Q: The target is a helix-turn-helix domain-containing protein, or possibly one domain of it: MQLIFNSREELERFIQNEIVDTSEALEILGCSRQNLNDLIKRGKIKPIKEMKRDRLFFKSDILARKEGR

The starting binder is a nanobody: QLQLVESGGGLVQAGGSMRLSCAASGSSYFIYEGWHRQAPGKQRELVAAILVDALLYDDSVKGRFTISRDNTKNTVYLQMNSLKVEDTAVYYCARVAKSGGFRFYWGQGTQVTVSS

In silico complex, binder last:
């Protein structure tokens, strides 16, 4: 992934537009948490990071999965 | 209330080395920890960053600068080697935490001056 952000505003926009948590990912996909967990387990979506109580994703990965359904 | 404390800047001769530090107070998990710089009359630019587990470097500093993190001190470092006059700028630390929404933190900036 090529990251292009320099100014304060560009960084803030990038983070807010490109990083989503589980709740946001479910909203975009329109699926259940179990469905998302299954997609992750089968390697169809790869989280950026698994946190203690949540996950983070690139929004582009979530959108690509939604559009390729 | 989270605060970022930048240190390590100053005057250095071309070809020299310098290490910048950015310590954060408190115990937040950061998804982004980066260094940006702004030279006089220029726009601010990304220098190096840690985005989650990925290391990012501007092409102009690859091989010369190294970003690293000491988790025990909640501190991010920028090791700058083979410094050039073109590296003269104010260097700003930036961090992003995830706590519900995203929280953005910017340091006050530290001057780095590279003399020929």
């Amino acid at each position: 992934m090529q990251l292009i952000f320099n100014s304060r505003e560009e960084l803030e926009r990038f983070i807010q537009n490109e990083i989503v948590d589980t709740s946001e990912a479910l909203e975009i996909l329109g699926c259940s948490r179990q469905n998302l967990n299954d997609l992750i387990k089968r390697g169809k979506i790869k989280p950026i990071k698994e946190m203690k109580r949540d996950r983070l994703f690139f929004k582009s990965d979530i959108l690509a999965r939604k559009e390729g359904r | 209330q989270l605060q970022l404390v930048e240190s390590g800047g100053g005057l250095v001769q071309a070809g020299g080395s310098m290490r910048l530090s950015c310590a954060a107070s408190g115990s937040s998990y950061f998804i982004y920890e980066g260094w940006h710089r702004q030279a006089p009359g220029k726009q601010r630019e990304l220098v190096a960053a840690i985005l989650v587990d990925a290391l990012l470097y501007d092409d102009s500093v690859k091989g010369r600068f190294t970003i690293s993190r000491d988790n025990t001190k909640n501190t991010v470092y920028l090791q700058m080697n083979s410094l050039k006059v073109e590296d003269t700028a104010v260097y700003y630390c930036a961090r992003v935490a995830k706590s519900g929404g995203f929280r953005f933190y910017w340091g006050q900036g530290t001057q780095v001056t590279v003399s020929s």

How does it sit on the target?

A: The predictions give it no reliable placement. Every structure and binding effect discussed here is computed, not measured. Numbering runs sequentially along each chain rather than by an antibody scheme, and mutations are always in the binder.

Q: The first round is Leu56Phe, in CDR2. What happens?

A: Without a settled pose, Leu56 has no contacts to describe. The mutation is computed to be favorable and is kept. Phe56 rests against the target's Met1 and Leu3, suggesting that a broad ring helps anchor the binder on this hydrophobic loop.

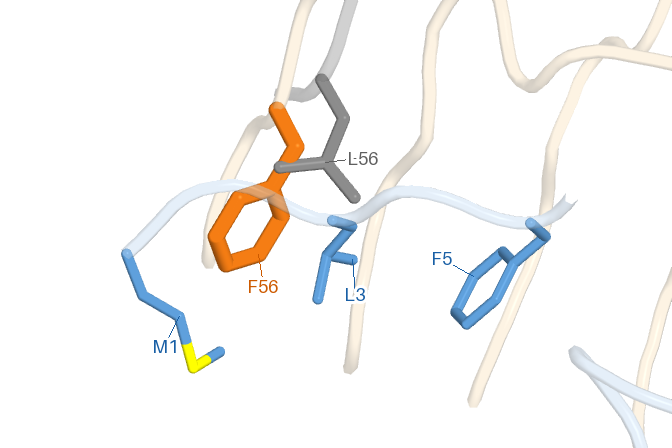
Leu56Phe, with the old side chain gray, the new one orange, and target Met1, Leu3 and Phe5 blue. Throughout, dashed lines are the polar contacts of just the one model drawn; some don't hold up in repeat predictions, and the text doesn't count them.

Q: What about Phe102Leu, in CDR3?

A: Phe102 lies against target Ile15, Gln16 and Ile19. The variant is predicted to bind far worse than the best design so far, so Phe102 stays. No dependable pose remains, perhaps because leucine covers too little of this patch.

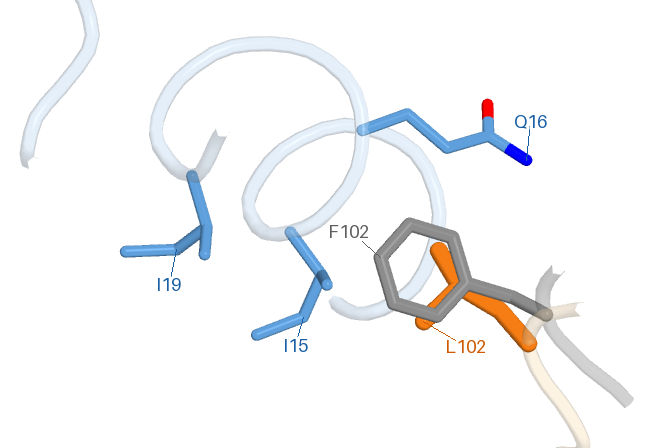
Phe102Leu beside target Ile15, Gln16 and Ile19.

Q: And Phe56Tyr?

A: Phe56 touches target Met1 and Leu3. The predicted effect is neutral, and phenylalanine is retained. Tyrosine meets the same partners, while binder Lys98 gains packing against target Asp21. The added hydroxyl seems tolerated here.

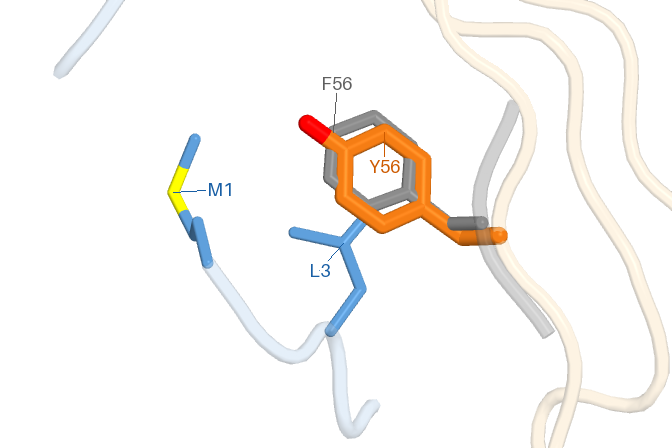
Phe56Tyr with target Met1 and Leu3.

Q: How does Leu51Val fare, in CDR2?

A: Leu51 nestles against target Phe14 and Phe58. The modelled interaction gets much weaker, and the mutation is dropped. The binder's placement becomes uncertain; valine may be too short to reach those rings.

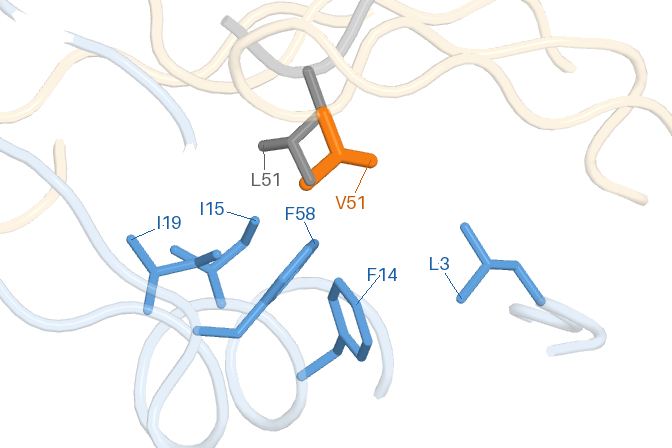
Leu51Val among target Leu3, Phe14, Ile15, Ile19 and Phe58.

Q: What does Lys98Phe do in CDR3?

A: Lys98 forms a salt bridge with target Asp21. Predicted binding is about the same, so lysine stays. Phe98 leans on target Met51 and Leu56, and the pose shifts. Binder His36 and Leu46 gain hydrogen bonds to target Asn6, binder Ile31 trades target Ile15 and Leu56 for Ile19, and binder Tyr29 leaves target Met51. These gains and losses plausibly cancel.

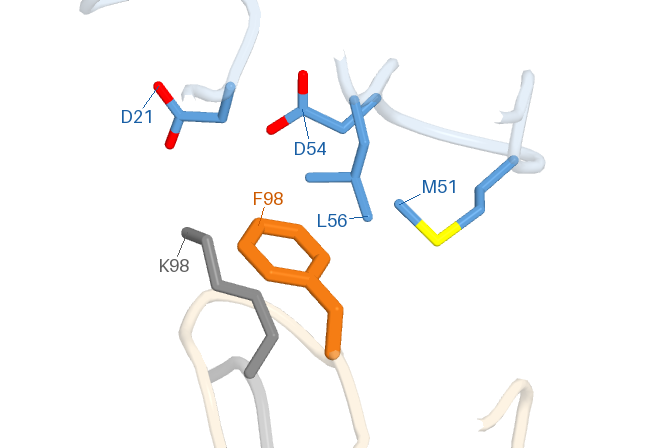
Lys98Phe near target Asp21, Met51, Asp54 and Leu56.

Q: And Tyr32Leu, in CDR1?

A: Tyr32 contacts target Phe5, Leu11 and Ile15. The predicted effect is strongly negative, and tyrosine is retained. The variant has no trustworthy pose, possibly because leucine cannot span those residues as the ring does.

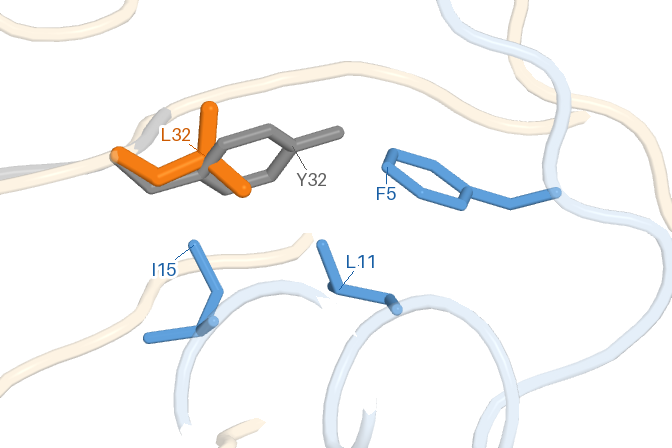
Tyr32Leu, overlaid on the earlier pose, with target Phe5, Leu11 and Ile15.

Q: What follows from Asp53Met, in CDR2?

A: Asp53 lies against target Lys49 and forms a salt bridge with it. The change is computed to be unfavorable and is discarded. Methionine finds no lasting partner, so the lost charge pair is the likely cost.

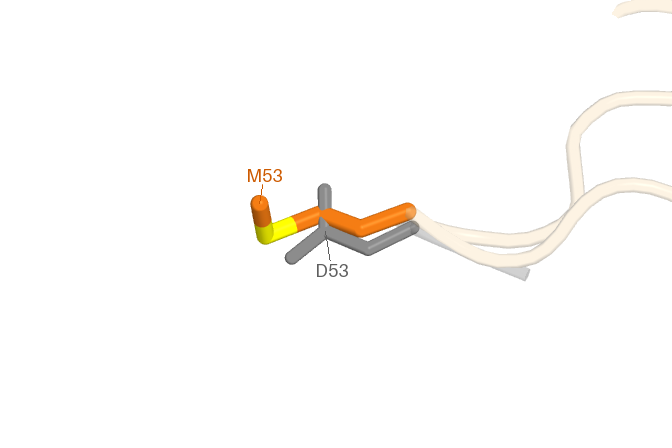
Asp53Met, with the old binder overlaid on the new pose.

Q: How about Tyr57Trp, in the same loop?

A: Tyr57 has no consistent contact with the target. The modelled interaction is essentially unchanged, and tyrosine stays. Tryptophan makes none either, which suggests this side chain contributes little to the interface.

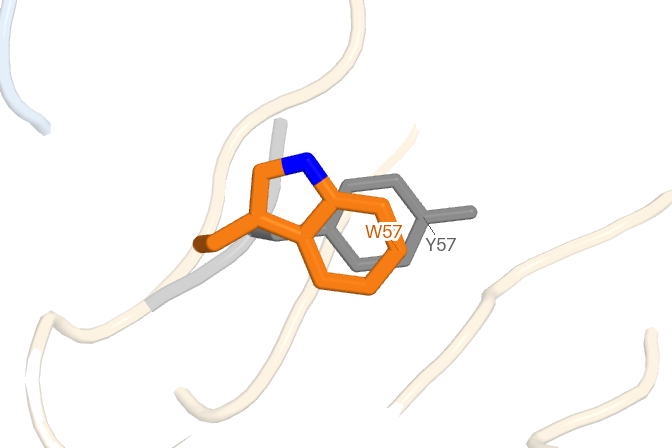
Tyr57Trp in close-up.

Q: What happens with Val52Gly, also in CDR2?

A: Val52 presses against target Ile48 and Lys49. The variant is predicted to bind far better and, with Leu56Phe, becomes the best design so far. Glycine only grazes those residues, but neighboring Asp53 gains a backbone-to-backbone hydrogen bond with target Ile48. Removing the side chain may let the loop approach or bend enough to form it. That apparently outweighs bringing binder Arg69 near target Lys49, both positively charged.

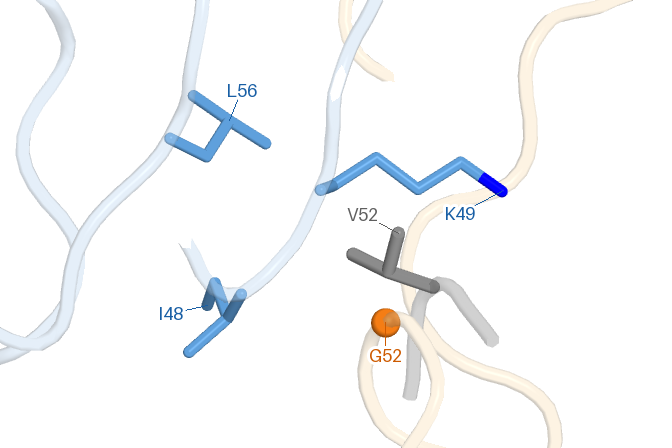
Val52Gly beside target Ile48, Lys49 and Leu56.

Q: And Phe30Asn, in CDR1?

A: Phe30 only brushes target Lys49. The mutation is computed to be highly unfavorable and is not kept. Asparagine makes the same marginal contact, so the contacts do not explain the result.

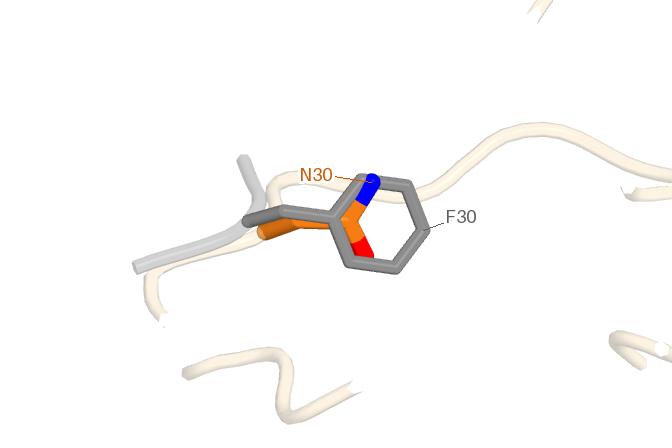
Phe30Asn in close-up.

Q: What does Phe56Ile do?

A: Phe56 still sits on target Met1 and Leu3. The modelled interaction gets weaker, so the ring stays. Isoleucine reaches only Leu3, binder Leu46 loses its backbone hydrogen bond with target Phe5, and binder Arg69 is no longer close to target Lys49. Together with the leucine and tyrosine variants, this points to an aromatic preference.

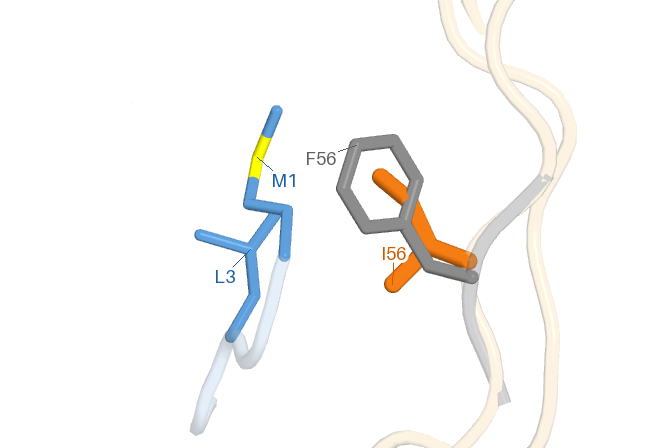
Phe56Ile with target Met1 and Leu3.

Q: How does Leu51Lys turn out?

A: Leu51 now touches target Phe14, Ile19, Ile48 and Phe58. The variant is predicted to bind much worse and is set aside. It cannot be placed reliably, probably because burying a charge among hydrophobic side chains is costly.

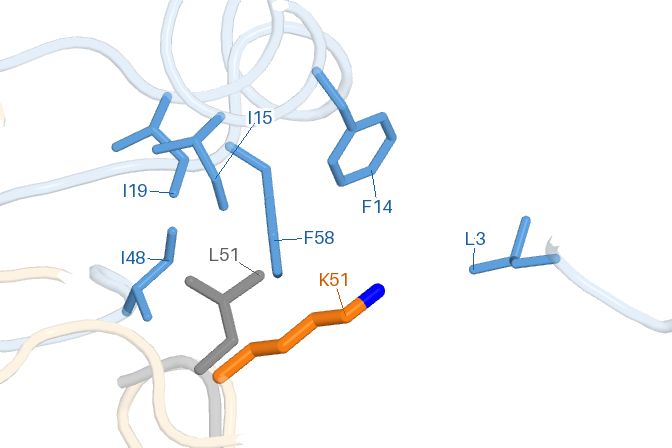
Leu51Lys among target Leu3, Phe14, Ile15, Ile19, Ile48 and Phe58.

Q: What about Tyr32Pro?

A: Tyr32 here rests on target Leu11 and Ile15. A large negative effect is predicted, and tyrosine remains. No clear pose emerges. Like leucine, proline removes the aromatic ring, and it may also distort the backbone.

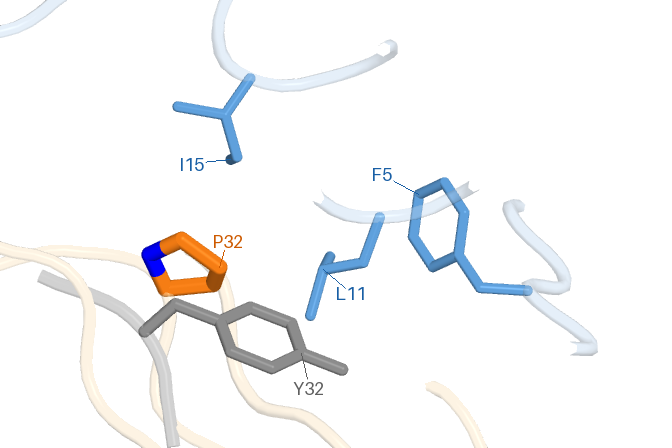
Tyr32Pro near target Phe5, Leu11 and Ile15.

Q: And Ala94Met, at the base of CDR3?

A: Ala94 scarcely reaches target Leu11. The modelled interaction becomes far weaker, so alanine stays. Methionine does pack against Leu11, and binder Lys98 gains packing with target Asp21 and a salt bridge to Glu24. However, target Phe5 loses its contact with binder His36 and its backbone bond with binder Leu46, while binder Leu51 leaves target Phe14. The extra bulk seems to pry the interface apart.

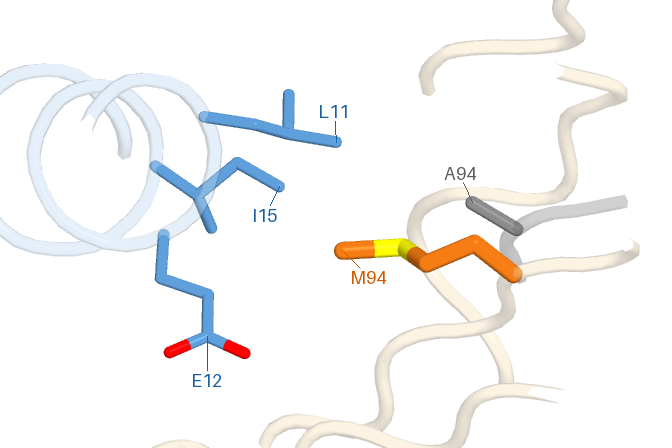
Ala94Met beside target Leu11, Glu12 and Ile15.

Q: What comes of Tyr29Asp, in CDR1?

A: Tyr29 has no persistent target contact in the best design so far. The predicted effect is positive, and the mutation is carried forward. Aspartate has no steady partner either, leaving the gain unexplained by contacts, though longer-range attraction to the target's lysines is conceivable.

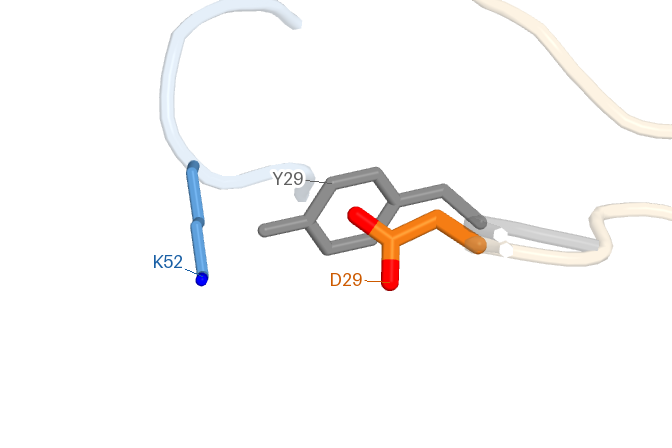
Tyr29Asp with target Lys52.

Q: How does Phe102Met fare?

A: Phe102 covers target Ile15, Gln16 and Ile19. This mutation is computed to be very unfavorable and is dropped. Methionine keeps both isoleucines but misses Gln16; a flexible chain is probably a poor substitute for a flat ring.

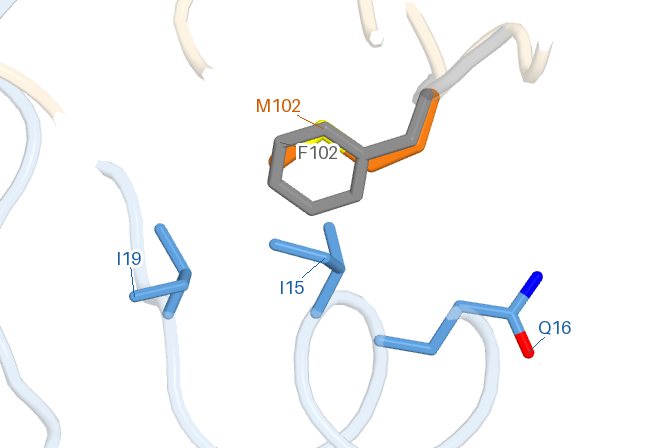
Phe102Met beside target Ile15, Gln16 and Ile19.

Q: And Ile31Met, in CDR1?

A: Ile31 contacts target Ile15, Lys49 and Leu56. The variant is predicted to bind about equally well, and isoleucine stays. Methionine exchanges Lys49 for target Ile19, binder Asp29 picks up target Met51, and binder Val96 loses target Ile15. It looks like an even trade.

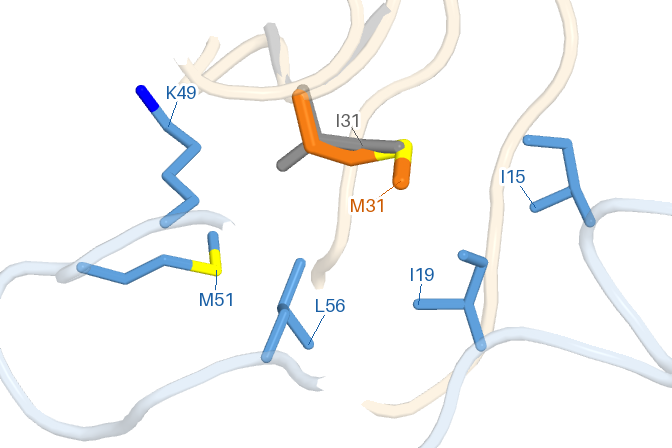
Ile31Met among target Ile15, Ile19, Lys49, Met51 and Leu56.

Q: What does Phe102Tyr do?

A: Phe102 again starts against target Ile15, Gln16 and Ile19. The modelled interaction gets much weaker, so phenylalanine is retained. The variant lacks a convincing pose, perhaps because the hydroxyl is crowded or buried without a partner. Given leucine and methionine too, this site seems to need a ring that is wholly nonpolar.

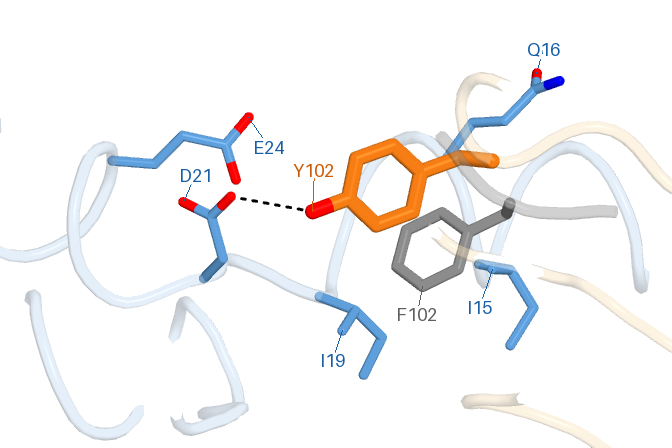
Phe102Tyr near target Ile15, Gln16, Ile19, Asp21 and Glu24.

Q: Which design comes out best overall?

A: Tyr29Asp/Val52Gly/Leu56Phe, which has a confidently modelled interface and is predicted to bind far better than the start: QLQLVESGGGLVQAGGSMRLSCAASGSSDFIYEGWHRQAPGKQRELVAAILGDALFYDDSVKGRFTISRDNTKNTVYLQMNSLKVEDTAVYYCARVAKSGGFRFYWGQGTQVTVSS

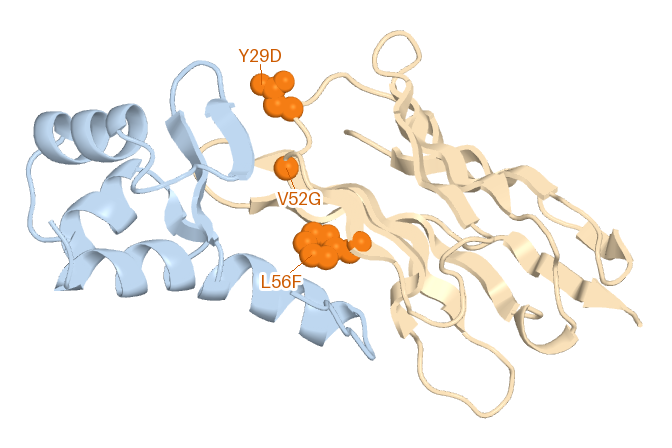
The final complex, with the target pale blue, the binder pale orange, and side chains that differ from the start as orange spheres.

Q: So what does this target want from a binder?

A: The predictions favor closely fitted hydrophobic coverage of the target's helix and the residues around it. That means Phe102 over target Ile15, Gln16 and Ile19, Tyr32 over target Leu11 and Ile15, and Leu51 against target Phe14, Ile48 and Phe58. Position 56 does best with an aromatic ring facing target Met1 and Leu3. Binder His36, Leu46, Val96, Phe104 and Trp106 add packing, though their preferences are untested.

Polar contacts complete the predicted interface. Binder Leu46 bonds to the backbone of target Phe5, and with glycine at 52, binder Asp53 bonds to that of target Ile48. Aspartate is favored over methionine at 53 and over tyrosine at 29, while positions 31, 57 and 98 tolerate the replacements tried.

The predictions argue against shortening Leu51 or giving it a positive charge, adding bulk at Ala94, removing the rings at 30, 32, 56 or 102, and adding even a hydroxyl to Phe102.